Substitutions in a minibinder against a 3'-5' exoribonuclease Rv2179c-like domain-containing protein

The binder covers a largely helical patch and an adjoining loop on the 3'-5' exoribonuclease Rv2179c-like domain-containing protein from Pseudomonadota. This surface mixes tryptophan, methionine and leucine side chains with charged ones.

Target sequence: MPQPGAPMFDYMIDVETTGTNPEENAIIQIAAVRFNRHTKEIDHRFFDRALTVPEGRYWSESTRDWWMGQPDVLRGILSRAEPSAIVIKAFWDWVAEGSSLCPRAFWGKPTTFDYNFIASYFRQYGLMQPFHYREAIDLNSYLLGRGHENRRDFWKTIEPVGDAHNALHDCLYQIRAIFAS

Starting binder, 74 residues: FFDDDDDEEDLEFLRETLRDLGVPVTEEDLAIYHQLLRANPEPPGPNETPEERAAKRAKARAKFRKLFEELRRR

The predicted pose of the binder on its target:
Amino acid sequence: MPQPGAPMFDYMIDVETTGTNPEENAIIQIAAVRFNRHTKEIDHRFFDRALTVPEGRYWSESTRDWWMGQPDVLRGILSRAEPSAIVIKAFWDWVAEGSSLCPRAFWGKPTTFDYNFIASYFRQYGLMQPFHYREAIDLNSYLLGRGHENRRDFWKTIEPVGDAHNALHDCLYQIRAIFAS
Amino acid sequence: FFDDDDDEEDLEFLRETLRDLGVPVTEEDLAIYHQLLRANPEPPGPNETPEERAAKRAKARAKFRKLFEELRRR
Repeated sequence: MPQPGAPMFDYMIDVETTGTNPEENAIIQIAAVRFNRHTKEIDHRFFDRALTVPEGRYWSESTRDWWMGQPDVLRGILSRAEPSAIVIKAFWDWVAEGSSLCPRAFWGKPTTFDYNFIASYFRQYGLMQPFHYREAIDLNSYLLGRGHENRRDFWKTIEPVGDAHNALHDCLYQIRAIFAS
Repeated sequence: FFDDDDDEEDLEFLRETLRDLGVPVTEEDLAIYHQLLRANPEPPGPNETPEERAAKRAKARAKFRKLFEELRRR
């Protein structure tokens, strides 16, 4: 459990997938970072695990074609993949470890993508959803509400983190944007 | 949607493609490419003939090989 004084209640989640349909396609990587949007603190016990494609889910052609343009990244994900049931349970446990006195917020870009994929997997494996759907926050909608109406211009001001197409680096990049907003 | 004969055909295709392109044939990469070859699987149509099914699969292999060749070019 975290030490008292700076509870972490914000969760940035980025998934890599085999397609855009959360019911038919699969998650191949979950990256997640706990942070506090008010104190601007990050919990450095990250989540970053890869998943095999379970029976009954498949690759879309367009996403397959895109990944074949990133072959070293894809190999790095798939070579360390573990059974999806194991990883989703580990993610569920990791989310609970960060629970404190505050409600958990799920952040995504867009939240409808990452949230729906994660929710589909929790349902498939019989795990109670730890993120209430009313507590899902869409990053670009949040930025709009903070006055960043030209989001392309805003994102240009945010220094990238690490490698492109790395889900964990994408989480940190997205948190950086929240902190600068 | 794929039986043992389909598996054997697809794996043989992949081994030949990798050899033709000078790519080392490893079991790890073969398993990865096997998944990618079978993107967007379609169940057989109710009136699909064996010839129509073979044509669909041949088209998918040709598309995959072309994509792989394009990505391997420098």

The binder's second helix lies against target Trp59, Arg64, Met68, Leu74, Arg75 and Leu78, while its third helix meets target Glu61, Asp65 and Met68. All structures and outcomes here are computed, and none has been checked by experiment. Each variant introduces substitutions into the working design, meaning the best binder so far.

Variant 1. E28S/I32V/P41V is predicted to diminish binding sharply. In the starting binder, Ile32 rests on target Arg75 and Leu78, loop residue Pro41 lies against target Tyr58, and Glu28 only grazes target Ser79. The variant cannot be placed reliably on the target. A shorter side chain at 32 or a looser loop could be responsible.

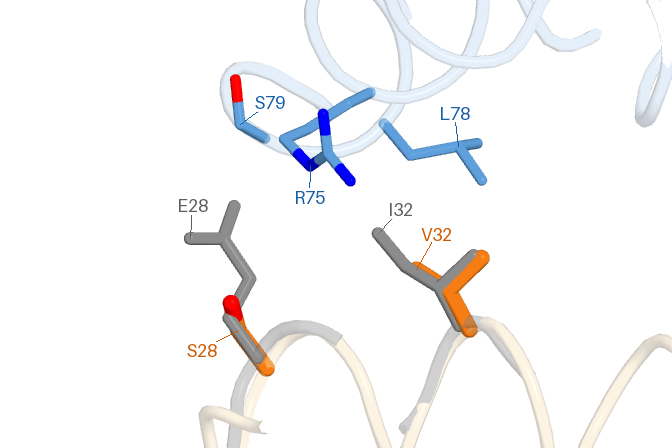
I32V and E28S overlaid on the earlier pose, with old side chains gray, new ones orange, and target Arg75, Leu78 and Ser79 blue. In every panel, a dashed line is a polar contact in that particular model; some don't hold up in repeat predictions, and the text doesn't count them.

Variant 2. With I32V/L37V/L67A, predicted affinity decreases steeply. Binder Ile32 is again shortened, as are Leu67, which covers target Asp65 and Met68, and Leu37, which just brushes target Arg64. No dependable binding mode emerges, plausibly because both helices lose nonpolar surface at once.

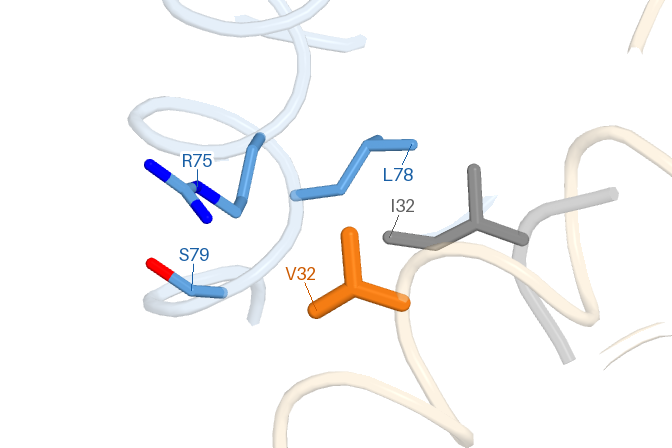
I32V beside target Arg75, Leu78 and Ser79.

Variant 3. Q35L/K63Q/F64L is predicted to be severely damaging. Leucine cannot make the hydrogen bond from binder Gln35 to target Trp59, and glutamine lacks the charge that pairs binder Lys63 with target Glu61. The binder's Phe64 ring, which sits on target Met68, also disappears. The resulting complex is too uncertain to show which loss matters most.

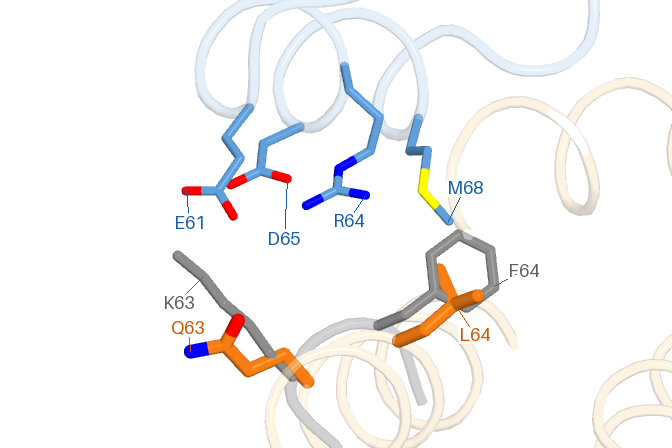
K63Q and F64L superimposed on the earlier pose, near target Glu61, Arg64, Asp65 and Met68.

Variant 4. The modelled interface deteriorates greatly with P41I/F64A/L67M. Binder Phe64 and Leu67 both contact target Met68, so removing the ring may leave a gap that a flexible methionine at 67 cannot fill. The binder proline against target Tyr58 is replaced too. No convincing placement results, and the starting sequence remains the working design.

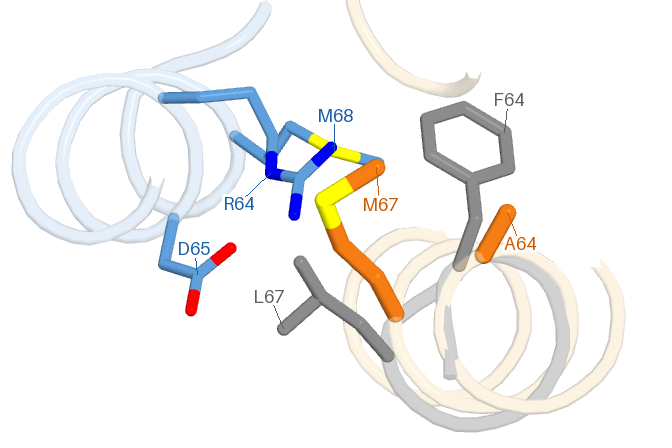
L67M and F64A laid onto the earlier pose, with target Arg64, Asp65 and Met68.

Variant 5. N40E/N47D/F68I is predicted to boost binding and becomes the working design. In the binder's loop, Glu40 keeps the backbone hydrogen bond to target Trp59, adds packing against target Tyr58 and Ser60, and hydrogen-bonds to the backbone of target Glu61. These gains may outweigh the closeness of the two glutamates' negative charges. Binder Asp47 makes no lasting target contact, Ile68 touches target Met68 more lightly than phenylalanine does, and binder Phe64 now reaches target Arg64. No single substitution can be credited.

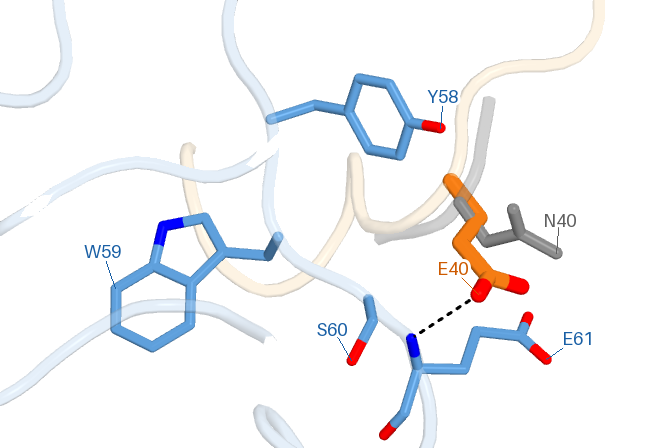
N40E alongside target Tyr58, Trp59, Ser60 and Glu61.

Variant 6. Y33L/L36P/E40D is predicted to bind far more weakly. Binder Leu36 normally nestles among target Trp59, Arg64, Met68 and Leu74, with a backbone hydrogen bond to that arginine. Proline probably distorts the helix and gives up this packing. However, binder Tyr33, against target Met68, and binder Glu40 also shrink, and the variant has no trustworthy bound structure.

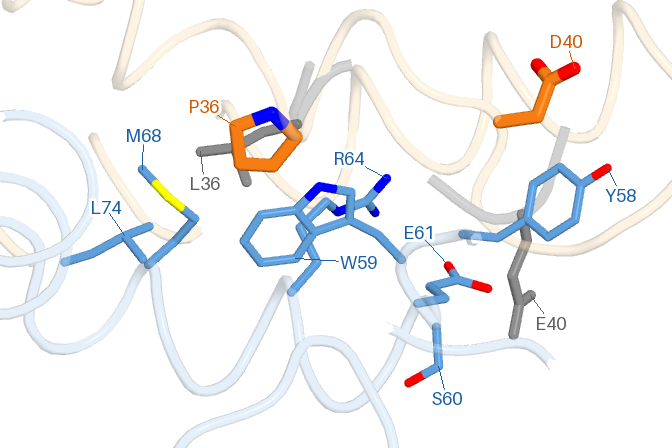
L36P and E40D among target Trp59, Glu61, Arg64, Met68 and Leu74.

Variant 7. A39N alone causes a large decrease in predicted affinity. Binder Ala39 tucks against target Trp59, Glu61 and Arg64, whereas the asparagine variant finds no well-defined position. The site likely has too little room for a larger, polar side chain.

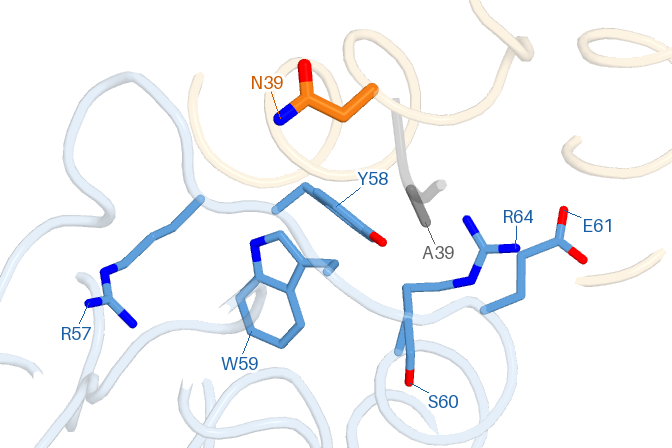
A39N overlaid on the earlier pose, near target Trp59, Glu61 and Arg64.

Variant 8. The modelled interface improves with Q35Y/E40A/L67H, and all three substitutions are carried forward. Binder Tyr35 preserves the hydrogen bond to target Trp59 and adds packing on target Trp59 and Leu78. Binder His67 still covers target Asp65 and Met68, gaining a hydrogen bond to the aspartate's backbone while leaving target Arg64. Binder Ala40 gives up the glutamate's hydrogen bonds but removes a negative charge beside target Glu61. Nearby, binder Ile32 shifts from target Leu78 to Leu74, and binder Glu28 settles against target Arg75. Rings that combine packing with hydrogen bonding may suit this mixed surface, although the individual effects are not separated.

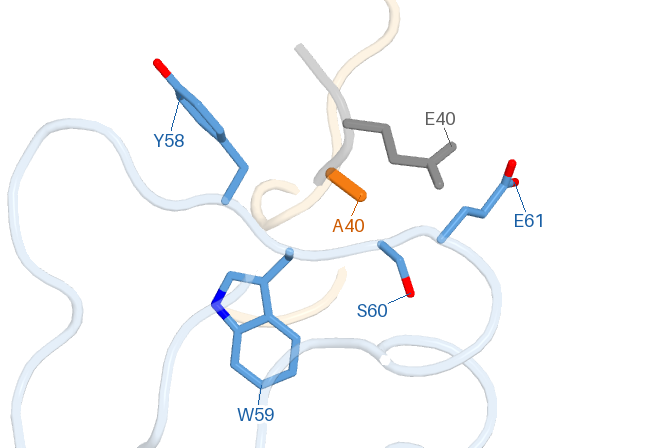
E40A next to target Tyr58, Trp59, Ser60 and Glu61.

Variant 9. K63R is predicted to diminish binding greatly. Binder Lys63 forms a salt bridge with target Glu61. Arginine pairs with both target Glu61 and Asp65, but also approaches the positive target Arg64. Despite some new packing elsewhere, the hydrogen bonds from binder Tyr35 to target Trp59 and from binder Leu36 to target Arg64 vanish. The extra salt bridge apparently cannot offset the repulsion and rearrangement.

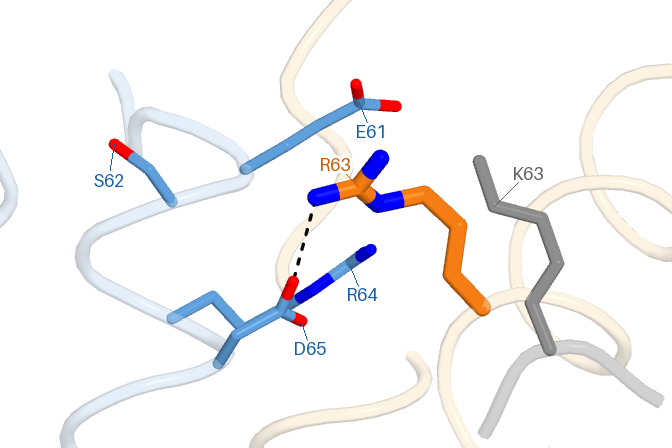
K63R with target Glu61, Ser62, Arg64 and Asp65.

Variant 10. For L36W/A39I/A40L, predicted affinity decreases drastically. Binder Leu36 fits against target Arg64, Trp67, Met68 and Leu74, and both binder alanines lie on target Trp59. Enlarging all three probably crowds the interface, which would explain the absence of a credible docked arrangement.

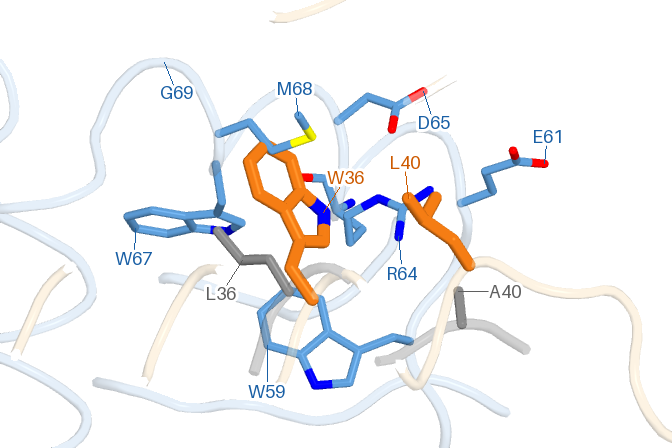
L36W and A40L superimposed on the earlier pose, near target Trp59, Glu61, Arg64, Trp67 and Met68.

Variant 11. E28T/I32A/L36I is predicted to be highly damaging. Binder Glu28 and Ile32 both lean on target Arg75, with the isoleucine also reaching target Leu74. Shortening them may uncover this patch, while isoleucine at 36 branches closer to the backbone than leucine and may fit poorly. The new contacts cannot be established.

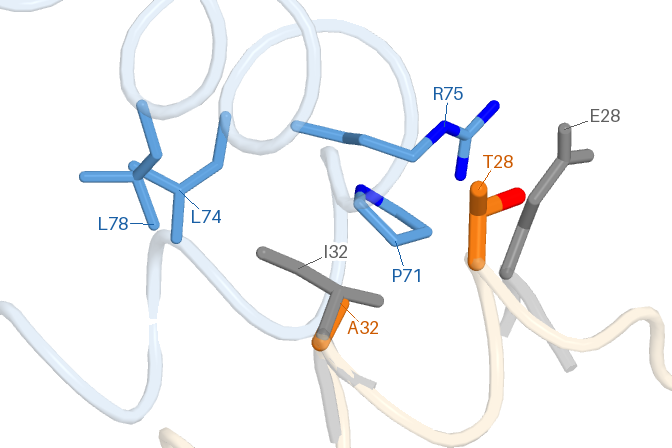
E28T and I32A laid onto the earlier pose, with target Pro71, Leu74, Arg75 and Leu78.

Variant 12. With Y35W, the design is predicted to bind much more weakly. Binder Tyr35 spans target Trp59 and Leu78 and hydrogen-bonds to the former. Tryptophan is bulkier and lacks the hydroxyl, and its variant docks unreliably, suggesting that aromatic character alone is insufficient here.

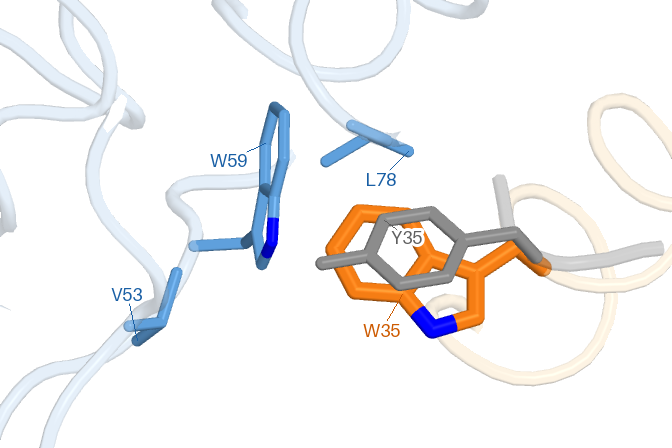
Y35W beside target Val53, Trp59 and Leu78.

Variant 13. The modelled interface deteriorates severely with I32W/L36A/A40V. The binder gains bulk where its Ile32 meets target Leu74 and Arg75, and where its Ala40 meets target Trp59 and Glu61, while losing most of its central Leu36 side chain. Crowded edges around a hollow centre could explain why no clear binding mode remains.

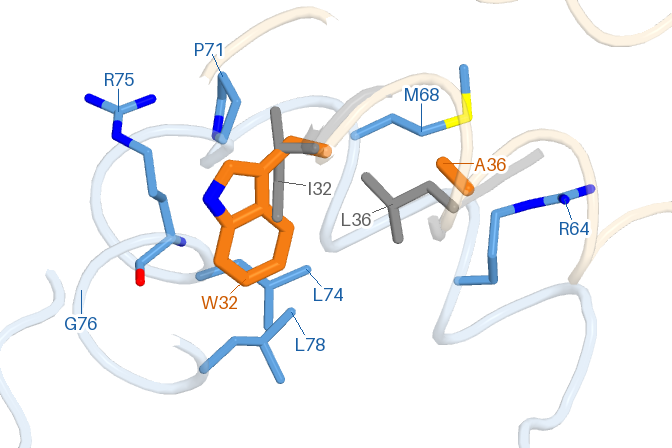
I32W and L36A overlaid on the earlier pose, among target Arg64, Met68, Leu74, Arg75 and Leu78.

Variant 14. D29N increases predicted affinity and joins the working design. Binder Asp29 forms a salt bridge with target Arg75 but also lies near the negative target Asp72. Neutral asparagine only skims the arginine, so relief of repulsion seems to be worth more than the lost pairing. Binder Ile32 also gains contact with target Pro71, while binder Leu36 parts from target Trp67.

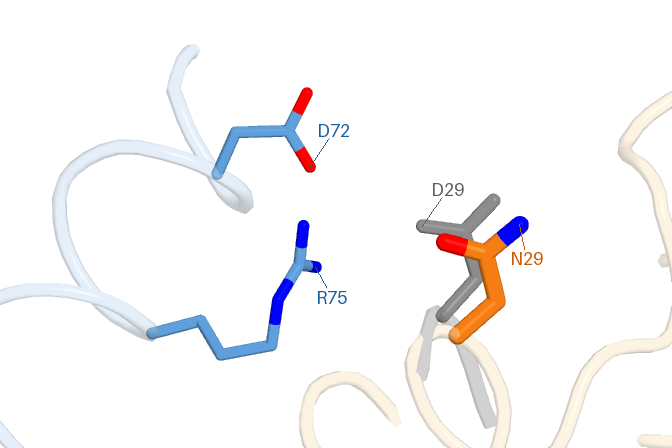
D29N near target Asp72 and Arg75.

Variant 15. Y35D is predicted to diminish binding strongly and is not kept. Aspartate replaces the binder ring lying on target Trp59 and Leu78 with a short, charged group, probably a poor match for these nonpolar neighbours. The binder's position on the target becomes uncertain.

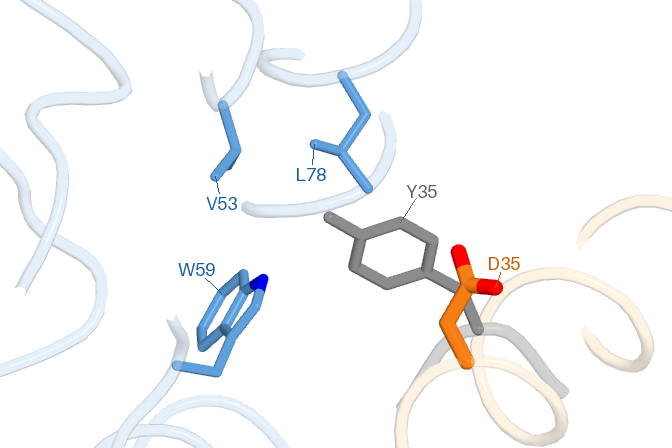
Y35D with target Val53, Trp59 and Leu78.

The best design overall is variant 14, which carries D29N/Q35Y/N40A/N47D/L67H/F68I relative to the start. Its interface is modelled with confidence, and it is predicted to bind far more tightly than the starting binder.

Final sequence: FFDDDDDEEDLEFLRETLRDLGVPVTEENLAIYHYLLRAAPEPPGPDETPEERAAKRAKARAKFRKHIEELRRR

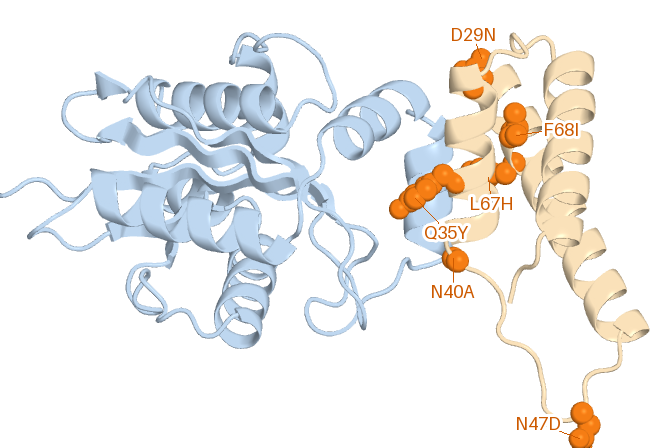
The whole final complex, with the target pale blue, the binder pale orange, and side chains that differ from the start as orange spheres.

On the binder's second helix, the predictions favor medium-sized nonpolar side chains: Leu36 against target Arg64, Met68 and Leu74, and binder Ile32 against target Pro71, Leu74 and Arg75. Both are replaced only in combination, so their importance is inferred. Single substitutions support tyrosine over tryptophan or aspartate at binder position 35, a small alanine over asparagine at 39, and neutral asparagine over aspartate at 29. Alanine and glutamate each appear at position 40 in improved variants.

On the third helix, the predictions favor lysine over arginine at position 63, paired with target Glu61. Binder Phe64, His67, Ile68 and Leu71 supply rings and aliphatic chains around target Met68, with the histidine adding a hydrogen bond to the target's backbone. The changes to avoid appear to be thinning this packing, adding bulk at binder positions 35, 36 or 39, placing proline within the second helix, and bringing like charges near target Arg64 or Asp72, even for the sake of a salt bridge.